# A three-helix minibinder on an NHL repeat protein

The target is an NHL repeat protein from Planctomycetes bacterium Pla133, and the sequence used here may be only one domain of it. NHL repeats typically build β-propellers, folds made of sheets arranged around a central axis.

Target sequence: MHVAGFDTHNAFQITPSGLVTEIIDGTGDGAGNTLSNSRGVAVDGAGFVYVGGRFSSNAFRVCAPVEASEVVRLGAPPNPAAFLPGVTSGPVIGSIWDPVIDHTSFLPGATIDFLAVGAVASDFPSPLGTVLVGISPLSVVTSSPGTPLAVPIPVNWDIVGVTLPTQGGSIGSGLEIVLANALDITIGTF

The binder is a minibinder of 64 residues.

Starting design: MSPEELAKLDDEVKRVAAGGDEDVTDEKLEKVIELLKGSDHPAAVLFRKVFEKVYELRQAAKRQ

In silico complex, binder last:
């Protein structure tokens, strides 16, 4: 949610949790294009915020920062917490998100690690572990055991702030699949 | 599918995996993928998609 401060020459973002952040002030772009009497706030499909200055007769496109996150979800019954956050980066646009499976106790004989990305979360018990991602649609990434699962995050401002469930797991030498926890990610700018 | 039916399907997958001389082959993957196509249980669908990705990557590696 976004609000213009007409008499204060600014604009704010208000999060669902109620955090208020000033996203632009009267200095405008800091390069001589000032913002006066901000009026009208629009958000495009990419999540960019547009703020018009009524008396400055201009408009600004603001890229609000969003912190990337990875939230562990074990399920019920719980899966092992072996699917760990990115080693070098979180799920940041323009980076490689590189979560990893910890095989210290999870599946020492693993031959393949995998990561499944869904559009919606689930919690579906099975004899092989709890399925924590919806299966339609679903995408899969694989790696060698214990090697980070490299997931390139596009430079795409439309996906900033999008949340996605992911679930890790491994395949053993007998083709057995063992499911780990979910990481519910939020795509960020940092 | 019932929990019993999924457990039976898992046992069939393990039986395929135990066959032959090698731990993982294209033939084993093809058989397991085909077995899992018979189920709409979320776990079976997830497993099938994982095995399909593994198979796809093995085929891609042969073209290099």
């Amino acid at each position: 949610m976004h609000v213009a401060g007409f008499d204060t020459h600014n604009a704010f973002q208000i999060t669902p949790s109620g955090l208020v952040t000033e996203i632009i002030d009267g200095t405008g772009d800091g390069a001589g294009n000032t913002l006066s009497n901000s009026r009208g706030v629009a958000v495009d499909g990419a999540g960019f915020v547009y703020v018009g200055g009524r008396f400055s007769s201009n408009a600004f496109r603001v890229c609000a920062p969003v912190e990337a996150s990875e939230v562990v979800r074990l399920g019920a019954p719980p899966n092992p917490a072996a699917f760990l956050p990115g080693v070098t980066s979180g799920p940041v646009i323009g980076s490689i998100w590189d979560p990893v499976i910890d095989h210290t106790s999870f599946l020492p004989g693993a031959t393949i690690d995998f990561l499944a990305v869904g559009a919606v979360a689930s919690d579906f018990p099975s004899p092989l572990g709890t399925v924590l991602v919806g299966i339609s649609p679903l995408s899969v990434v694989t790696s060698s055991p214990g090697t980070p699962l490299a997931v390139p995050i596009p430079v795409n401002w439309d996906i900033v702030g999008v949340t996605l469930p992911t679930q890790g797991g491994s395949i053993g030498s007998g083709l057995e699949i063992v499911l780990a926890n979910a990481l519910d990610i939020t795509i960020g700018t940092f | 599918m019932s929990p019993e039916e999924l457990a039976k399907l898992d046992d069939e997958v393990k039986r395929v995996a135990a066959g032959g001389d090698e731990d993982v082959t294209d033939e084993k993957l093809e058989k397991v993928i085909e077995l899992l196509k018979g189920s709409d249980h979320p776990a079976a669908v997830l497993f099938r998609k994982v095995f399909e990705k593994v198979y796809e990557l093995r085929q891609a590696a042969k073209r290099q």

Everything below, structures and outcomes alike, is computed by a model; nothing has been measured, and whether any of these designs really binds is unknown.

The site on the target is mostly greasy. Strands supply Ile112, Phe114, Val140, Ile171, Leu175, Ile177 and Leu179, and loops add Phe124, Pro125, Pro127, Leu128, Val131, Ile135 and Leu138. No charged residue lines it. In the starting design, the binder's helix 3 covers most of this surface, while helix 1 reaches target residues Leu128, Gly174 and Leu175.

## Helix 3 over the strands

The first mutant carries p.Leu46Pro. In the starting design, Leu46 sits on helix 3 and packs against target Val131 and Leu179. Introducing the proline is predicted to lower binding to the target by a wide margin, so the starting design remains the best so far. The model cannot place Pro46 with confidence. Proline lacks the backbone N–H that a helix normally uses, so a disturbed helix 3 is a plausible cause.

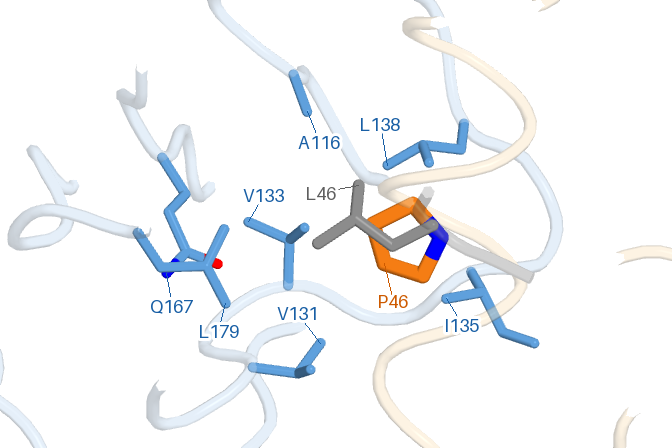
Close-up of p.Leu46Pro laid onto the earlier design's pose, near target Val131, Ile135 and Leu179, with the old side chain gray, the new one orange and the target's residues blue. Throughout, dashed lines are the polar contacts of just the one model drawn; the description keeps to bonds found in a majority of the models.

The next mutant combines p.His41Ala + p.Lys53Ala. His41, in the loop before helix 3, packs on target Phe124; Lys53, further along the helix, lies against Val140. With the two edits, the binder's modelled grip on the target is loosened, and the best design so far is kept. Ala41 has no lasting contact, though Ala53 still reaches Val140. Lys49, itself unedited, loses its hydrogen bond to the backbone of target Ile135. Losing the larger His41 side chain may contribute, but the edits were not tested apart.

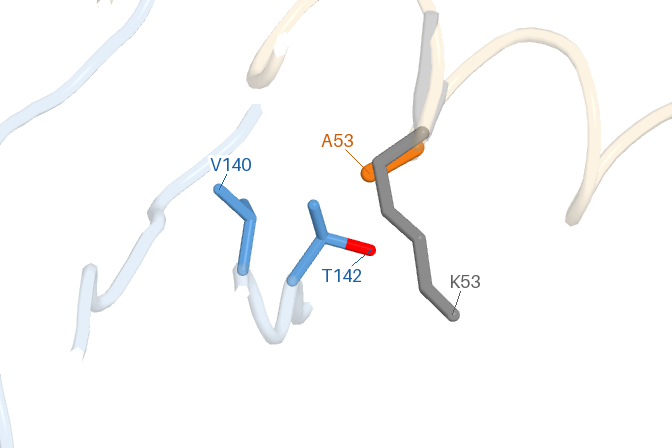
Close-up of p.Lys53Ala beside target Val140 and Thr142.

Position 46 returns with p.Leu46Trp, again replacing the leucine that packs on Val131 and Leu179. This edit is likely a serious setback by the model's estimate, and Leu46 stays. Yet Trp46 gains contacts: it packs on target Phe114, Ala116, Val131, Ile135, Leu138 and Leu179, and hydrogen-bonds to the backbone of Val133. Meanwhile Asp10 loses Leu128, Lys49 its hydrogen bond, and Val50 its contact with Val140. The much larger side chain probably displaces its neighbors.

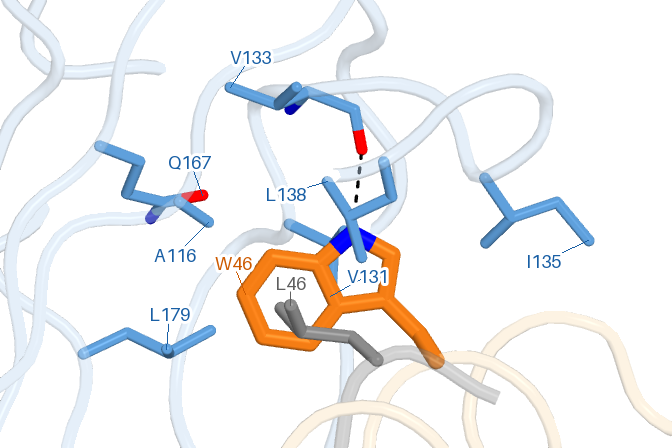
Close-up of p.Leu46Trp among target Val131, Val133, Ile135, Leu138 and Leu179.

Then come p.Leu29Ile + p.Lys49Asp. Leu29, on helix 2, only grazes target Leu175. Lys49, on helix 3, hydrogen-bonds to the backbone of Ile135 and packs on Leu138. For the binder carrying both edits, association with the target is predicted to be disfavored relative to the best design so far, which is retained. Asp49 keeps Leu138 but not the hydrogen bond, Ile29 loses its faint contact, and Val50 no longer packs on Ile177. Aspartate is shorter than lysine and oppositely charged, which may be why it cannot stand in, though the isoleucine could share the blame.

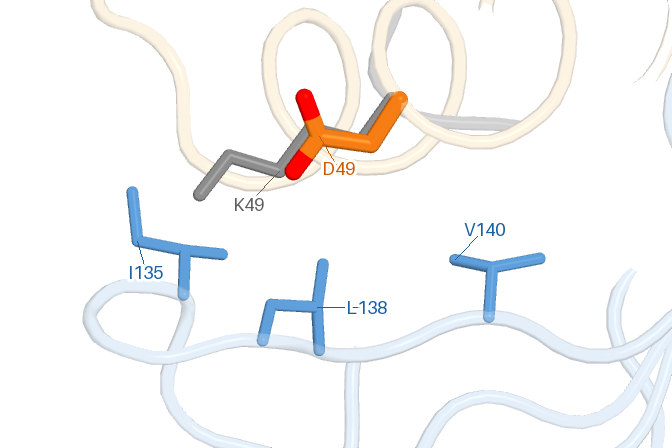
Close-up of p.Lys49Asp near target Ile135, Leu138 and Val140.

## Helices 1 and 2 around Leu175

Helix 2 is edited next, with p.Lys28Phe. Lys28 has no lasting contact with the target. Introducing phenylalanine is predicted to lower binding substantially, and Lys28 is kept. The new ring has no reliable position in the model, so the contacts do not explain the drop; trading a charged side chain for a greasy one that finds no clear partner is one possible reason.

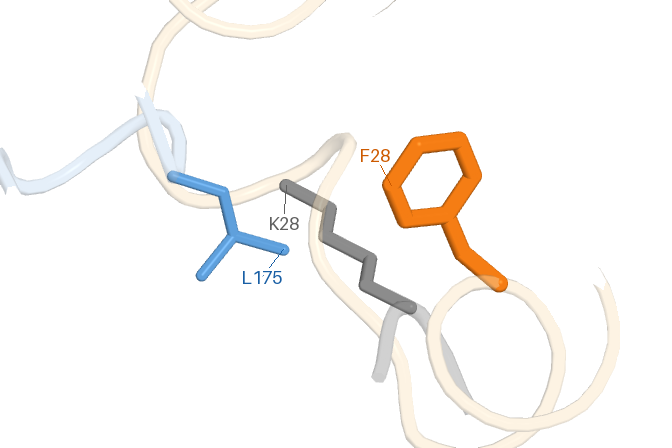
Close-up of p.Lys28Phe near target Leu175.

A neighbor on the same helix changes in p.Val32Trp. Val32 makes only slight contact with target Leu175. The larger side chain leaves the binder's predicted hold on the target looser, and valine stays. Trp32 does pack on Leu175, and three other residues gain contacts: Leu29 with Leu175, Leu46 with Leu138, and Lys53 with Thr142. However, Ala17 loses Leu175 and Lys49 loses its hydrogen bond to Ile135. Tryptophan's bulk may crowd the space around Leu175.

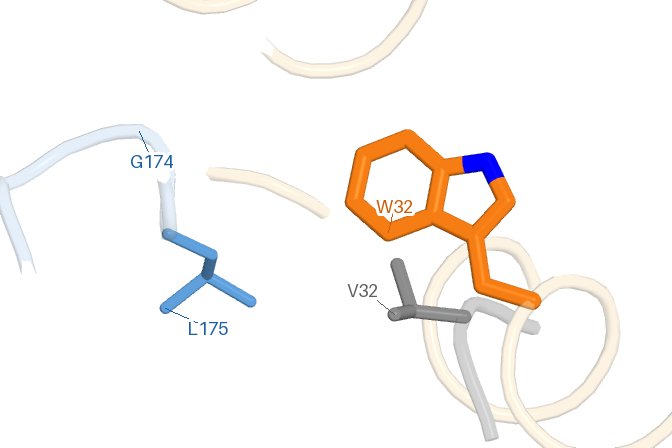
Close-up of p.Val32Trp against target Gly174 and Leu175.

Helices 1 and 3 change together in p.Ala17Val + p.Phe51Arg. Ala17 packs on target Gly174 and Leu175, and Phe51 on Ile171, Leu175 and Ile177. The pair is likely a setback in the model's view, and neither edit is carried forward. Val17 holds the same two contacts. Arg51 hydrogen-bonds to the backbone of Leu175 and still packs on Ile177, but gives up Ile171. Putting a charge where an aromatic ring met greasy residues is a likely cost, though the mutant cannot separate it from the valine.

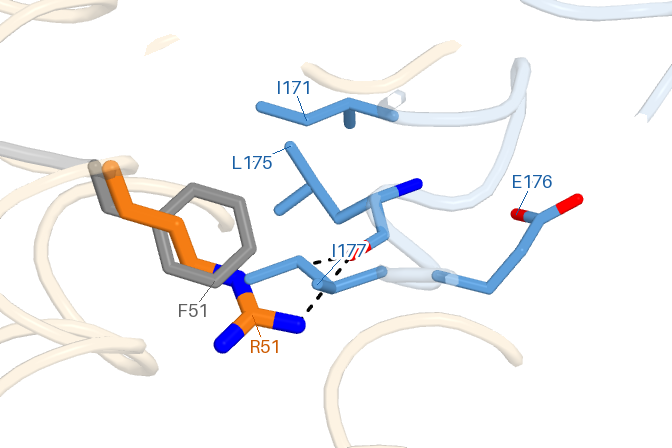
Close-up of p.Phe51Arg among target Ile171, Leu175 and Ile177.

Position 17 is edited alone in p.Ala17Gly, starting from the same alanine packed on Gly174 and Leu175. For the binder carrying glycine, association with the target is predicted to be favored over the previous best, so p.Ala17Gly is carried forward. Gly17 itself barely meets Gly174 and Leu175. Val32 now packs on Leu175 and Pro42 on Val131, while Val24 loses Leu175. The smaller residue may let helix 1 settle differently and bring Val32 closer.

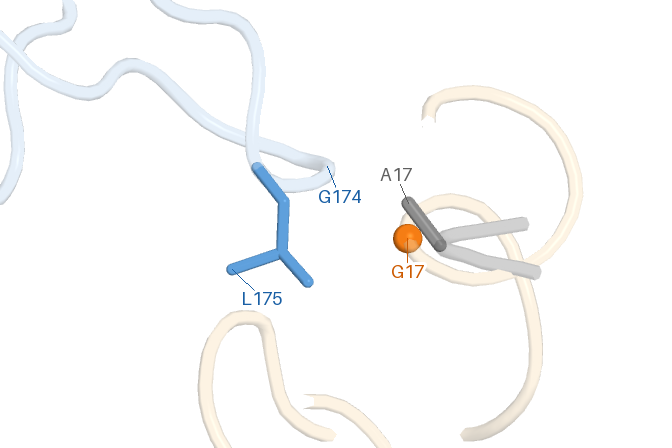
Close-up of p.Ala17Gly beside target Gly174 and Leu175.

Two more helix 1 residues change in p.Val13Ile + p.Ala18Ser. Val13 lightly touches target Gly174 and Leu175, and Ala18 lightly touches Gly174. Introducing both is predicted to leave binding about the same, and the best design so far keeps Val13 and Ala18. Ile13 has the same faint contacts, while Ser18 has none that last. These are small changes at the margin of the interface, which fits the small effect.

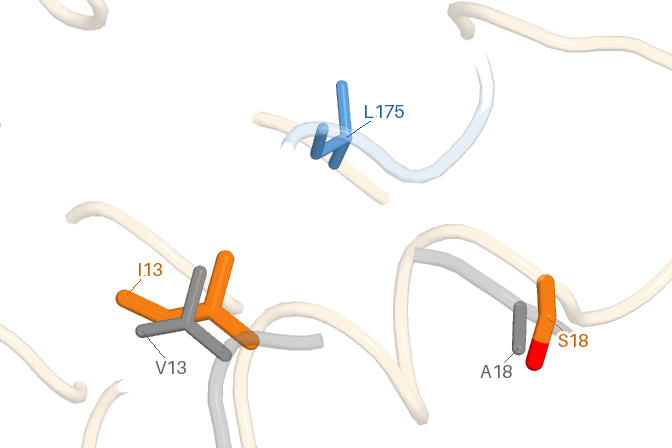
Close-up of p.Val13Ile near target Leu175.

Helix 2 is altered again by p.Val32Phe, now that Val32 packs firmly on target Leu175. The computed grip is loosened considerably, and valine is retained. Phe32 still packs on Leu175, joined there by Val13 and Val24, and Ala7 gains Pro127. Against that, Asp23 loses Ser173, Phe47 loses Leu179, and Lys49 loses its hydrogen bond to Ile135. As with tryptophan, extra size may push other contacts out of place.

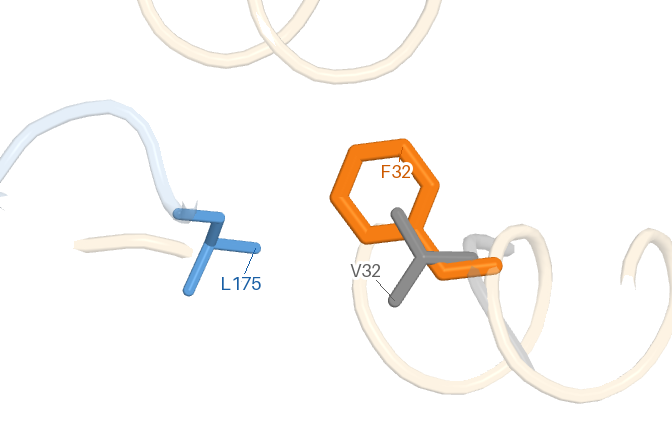
Close-up of p.Val32Phe against target Leu175.

## From the Pro127 loop to Leu175

The start of helix 1 changes in p.Leu6Phe + p.Asp10Leu. Both original residues pack on target Leu128. Together the edits are likely an improvement, according to the model, and both are carried forward. Phe6 packs on Pro127, and Leu10 on Pro127 and Leu128, although Pro3 loses Pro127 and Pro42 loses Val131. Replacing a charged aspartate with a greasy leucine suits this greasy loop, but how much each edit contributes is unknown.

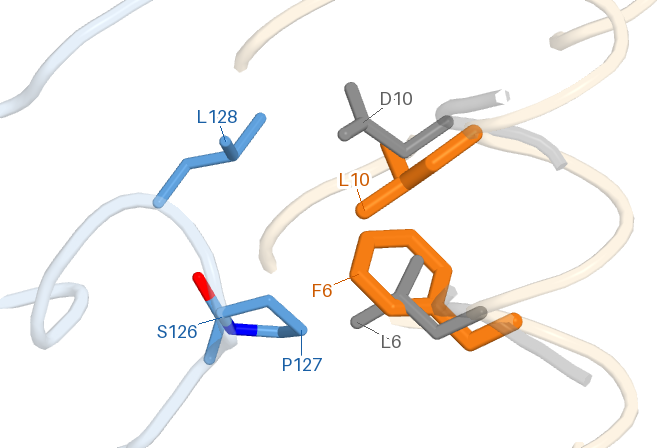
Close-up of p.Leu6Phe and p.Asp10Leu at target Ser126, Pro127 and Leu128.

A triple mutant follows: p.Lys28Tyr + p.Asp40Tyr + p.Phe51Met. Lys28 now grazes target Leu175, Asp40 grazes Ile135, and Phe51 packs on Ile171, Leu175 and Ile177. For the binder carrying all three, association is predicted to be strongly disfavored relative to the best design so far, which stands. Tyr28 packs on Leu175, Tyr40 still only grazes Ile135, and Met51 loses Ile171. Val32 also loses Leu175 and Phe47 loses Leu179. Losing the aromatic ring at 51 may matter, but no edit can be singled out.

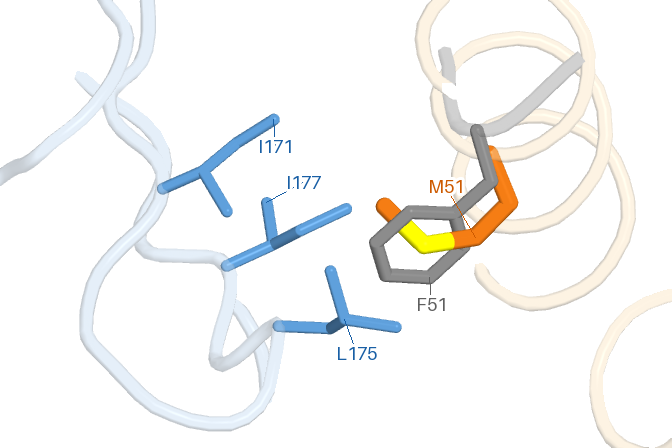
Close-up of p.Phe51Met among target Ile171, Leu175 and Ile177.

Another triple mutant is p.Phe6Val + p.Val24Ile + p.Phe47Ala. Phe6 packs on target Pro127; Val24, in the loop between helices 1 and 2, brushes Thr111, Ile112 and Leu175; Phe47 packs on Leu128, Ile177 and Leu179. Introducing the three is predicted to raise binding, and all are carried forward. Ile24 now packs on Leu175 and Ala43 on Leu128. Val6 has no steady contact, and Ala47 only skims Leu128 and Ile177. The longer isoleucine may account for the firmer contact at Leu175, but the contact changes as a whole do not explain the gain.

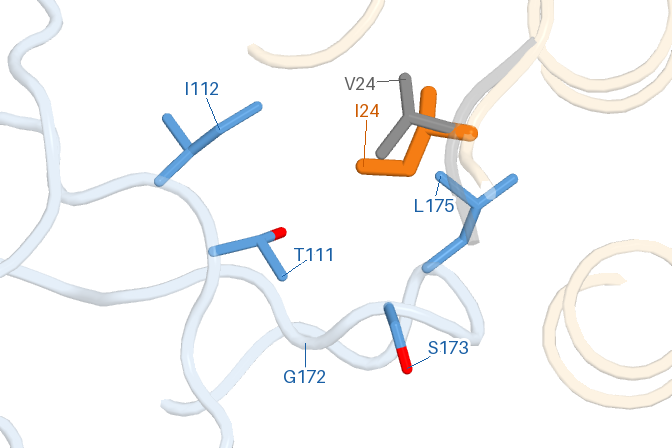
Close-up of p.Val24Ile near target Thr111, Ile112 and Leu175.

Two of the carried edits are revisited in p.Leu10Ala + p.Ile24Leu. Leu10 packs on target Pro127 and Leu128, and Ile24 on Leu175. The altered binder's predicted hold is loosened, so Leu10 and Ile24 remain. Ala10 has no lasting contact, and Leu24 merely skims Ile112 and Leu175, even though Val6 gains Pro127 and Phe51 regains Ile171. Alanine is probably too short to reach the loop as leucine does, although the change at 24 may also weigh.

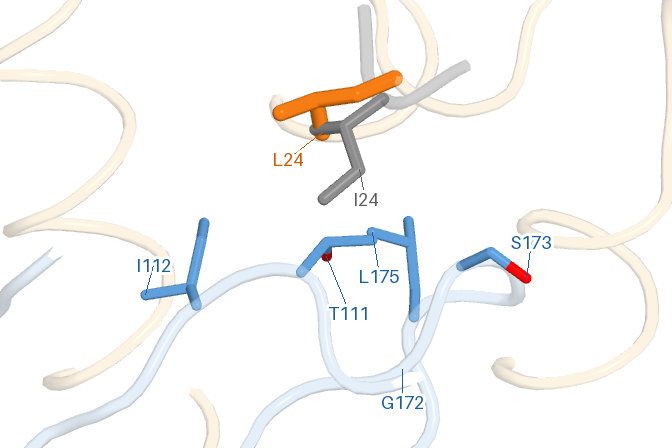
Close-up of p.Ile24Leu near target Thr111, Ile112 and Leu175.

Last, p.Val13Ile returns without a partner. Val13 still only grazes target Gly174 and Leu175. The edit is likely a setback here, by the model's reckoning, and valine is kept. Ile13 makes the same faint contacts, while Val6 gains Pro127 and Phe51 gains Ile171, so the contacts do not account for the result.

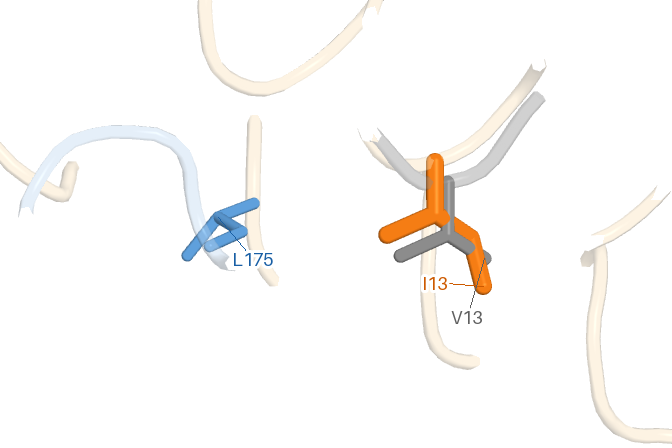
Close-up of p.Val13Ile near target Leu175.

## The whole interface

The best design overall is therefore the one that carries Val6, Leu10, Gly17, Ile24 and Ala47. It is predicted to bind far better than the starting design, with a confidently modelled interface.

Final design: MSPEEVAKLLDEVKRVGAGGDEDITDEKLEKVIELLKGSDHPAAVLARKVFEKVYELRQAAKRQ

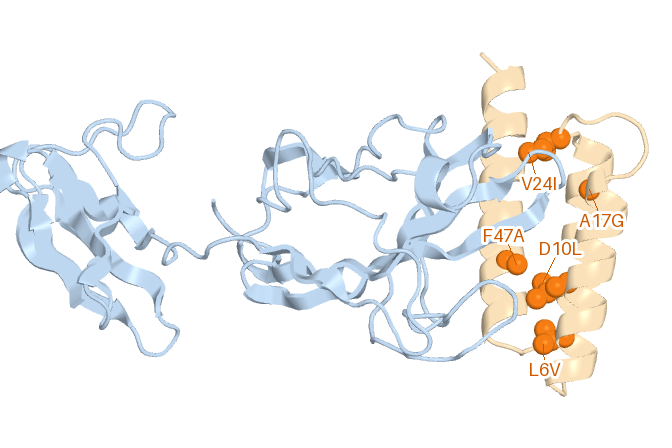
The whole final complex, with the target pale blue, the binder pale orange and the side chains that differ from the start shown as orange spheres.

## What this target wants from a binder

The predictions favor a helix 3 that lays medium-sized, greasy side chains over the strands. Leu46 meets target Phe114 and Leu179, and both proline and tryptophan fare much worse there. Val50, never edited, covers Phe114, Val140, Ile171 and Ile177. Phe51 packs on Leu175 and Ile177; arginine and methionine there both came with losses, though always alongside other edits.

Lys49 pairs a hydrogen bond to the backbone of Ile135 with packing on Leu138. Aspartate lost that bond in a weaker pair, so a long side chain able to make it is the safer choice.

Around target Leu175, fit seems to count for more than added contact. The predictions favor glycine at 17 and valine at 32, where both larger aromatics do worse. Isoleucine at 24 looks suitable, but was only tested in combination. Lys28 is best left alone: phenylalanine hurts by itself, and tyrosine appeared in a much weaker triple. Val13 also gains nothing from being enlarged.

At the Pro127–Leu128 loop, a greasy leucine at position 10 is favored over aspartate or alanine, again with the doubt that other edits came along.

Above all, avoid judging an edit by its own new contacts. Trp46, Trp32 and Phe32 all touch the target, yet each is predicted to weaken the binder as neighboring contacts fall away.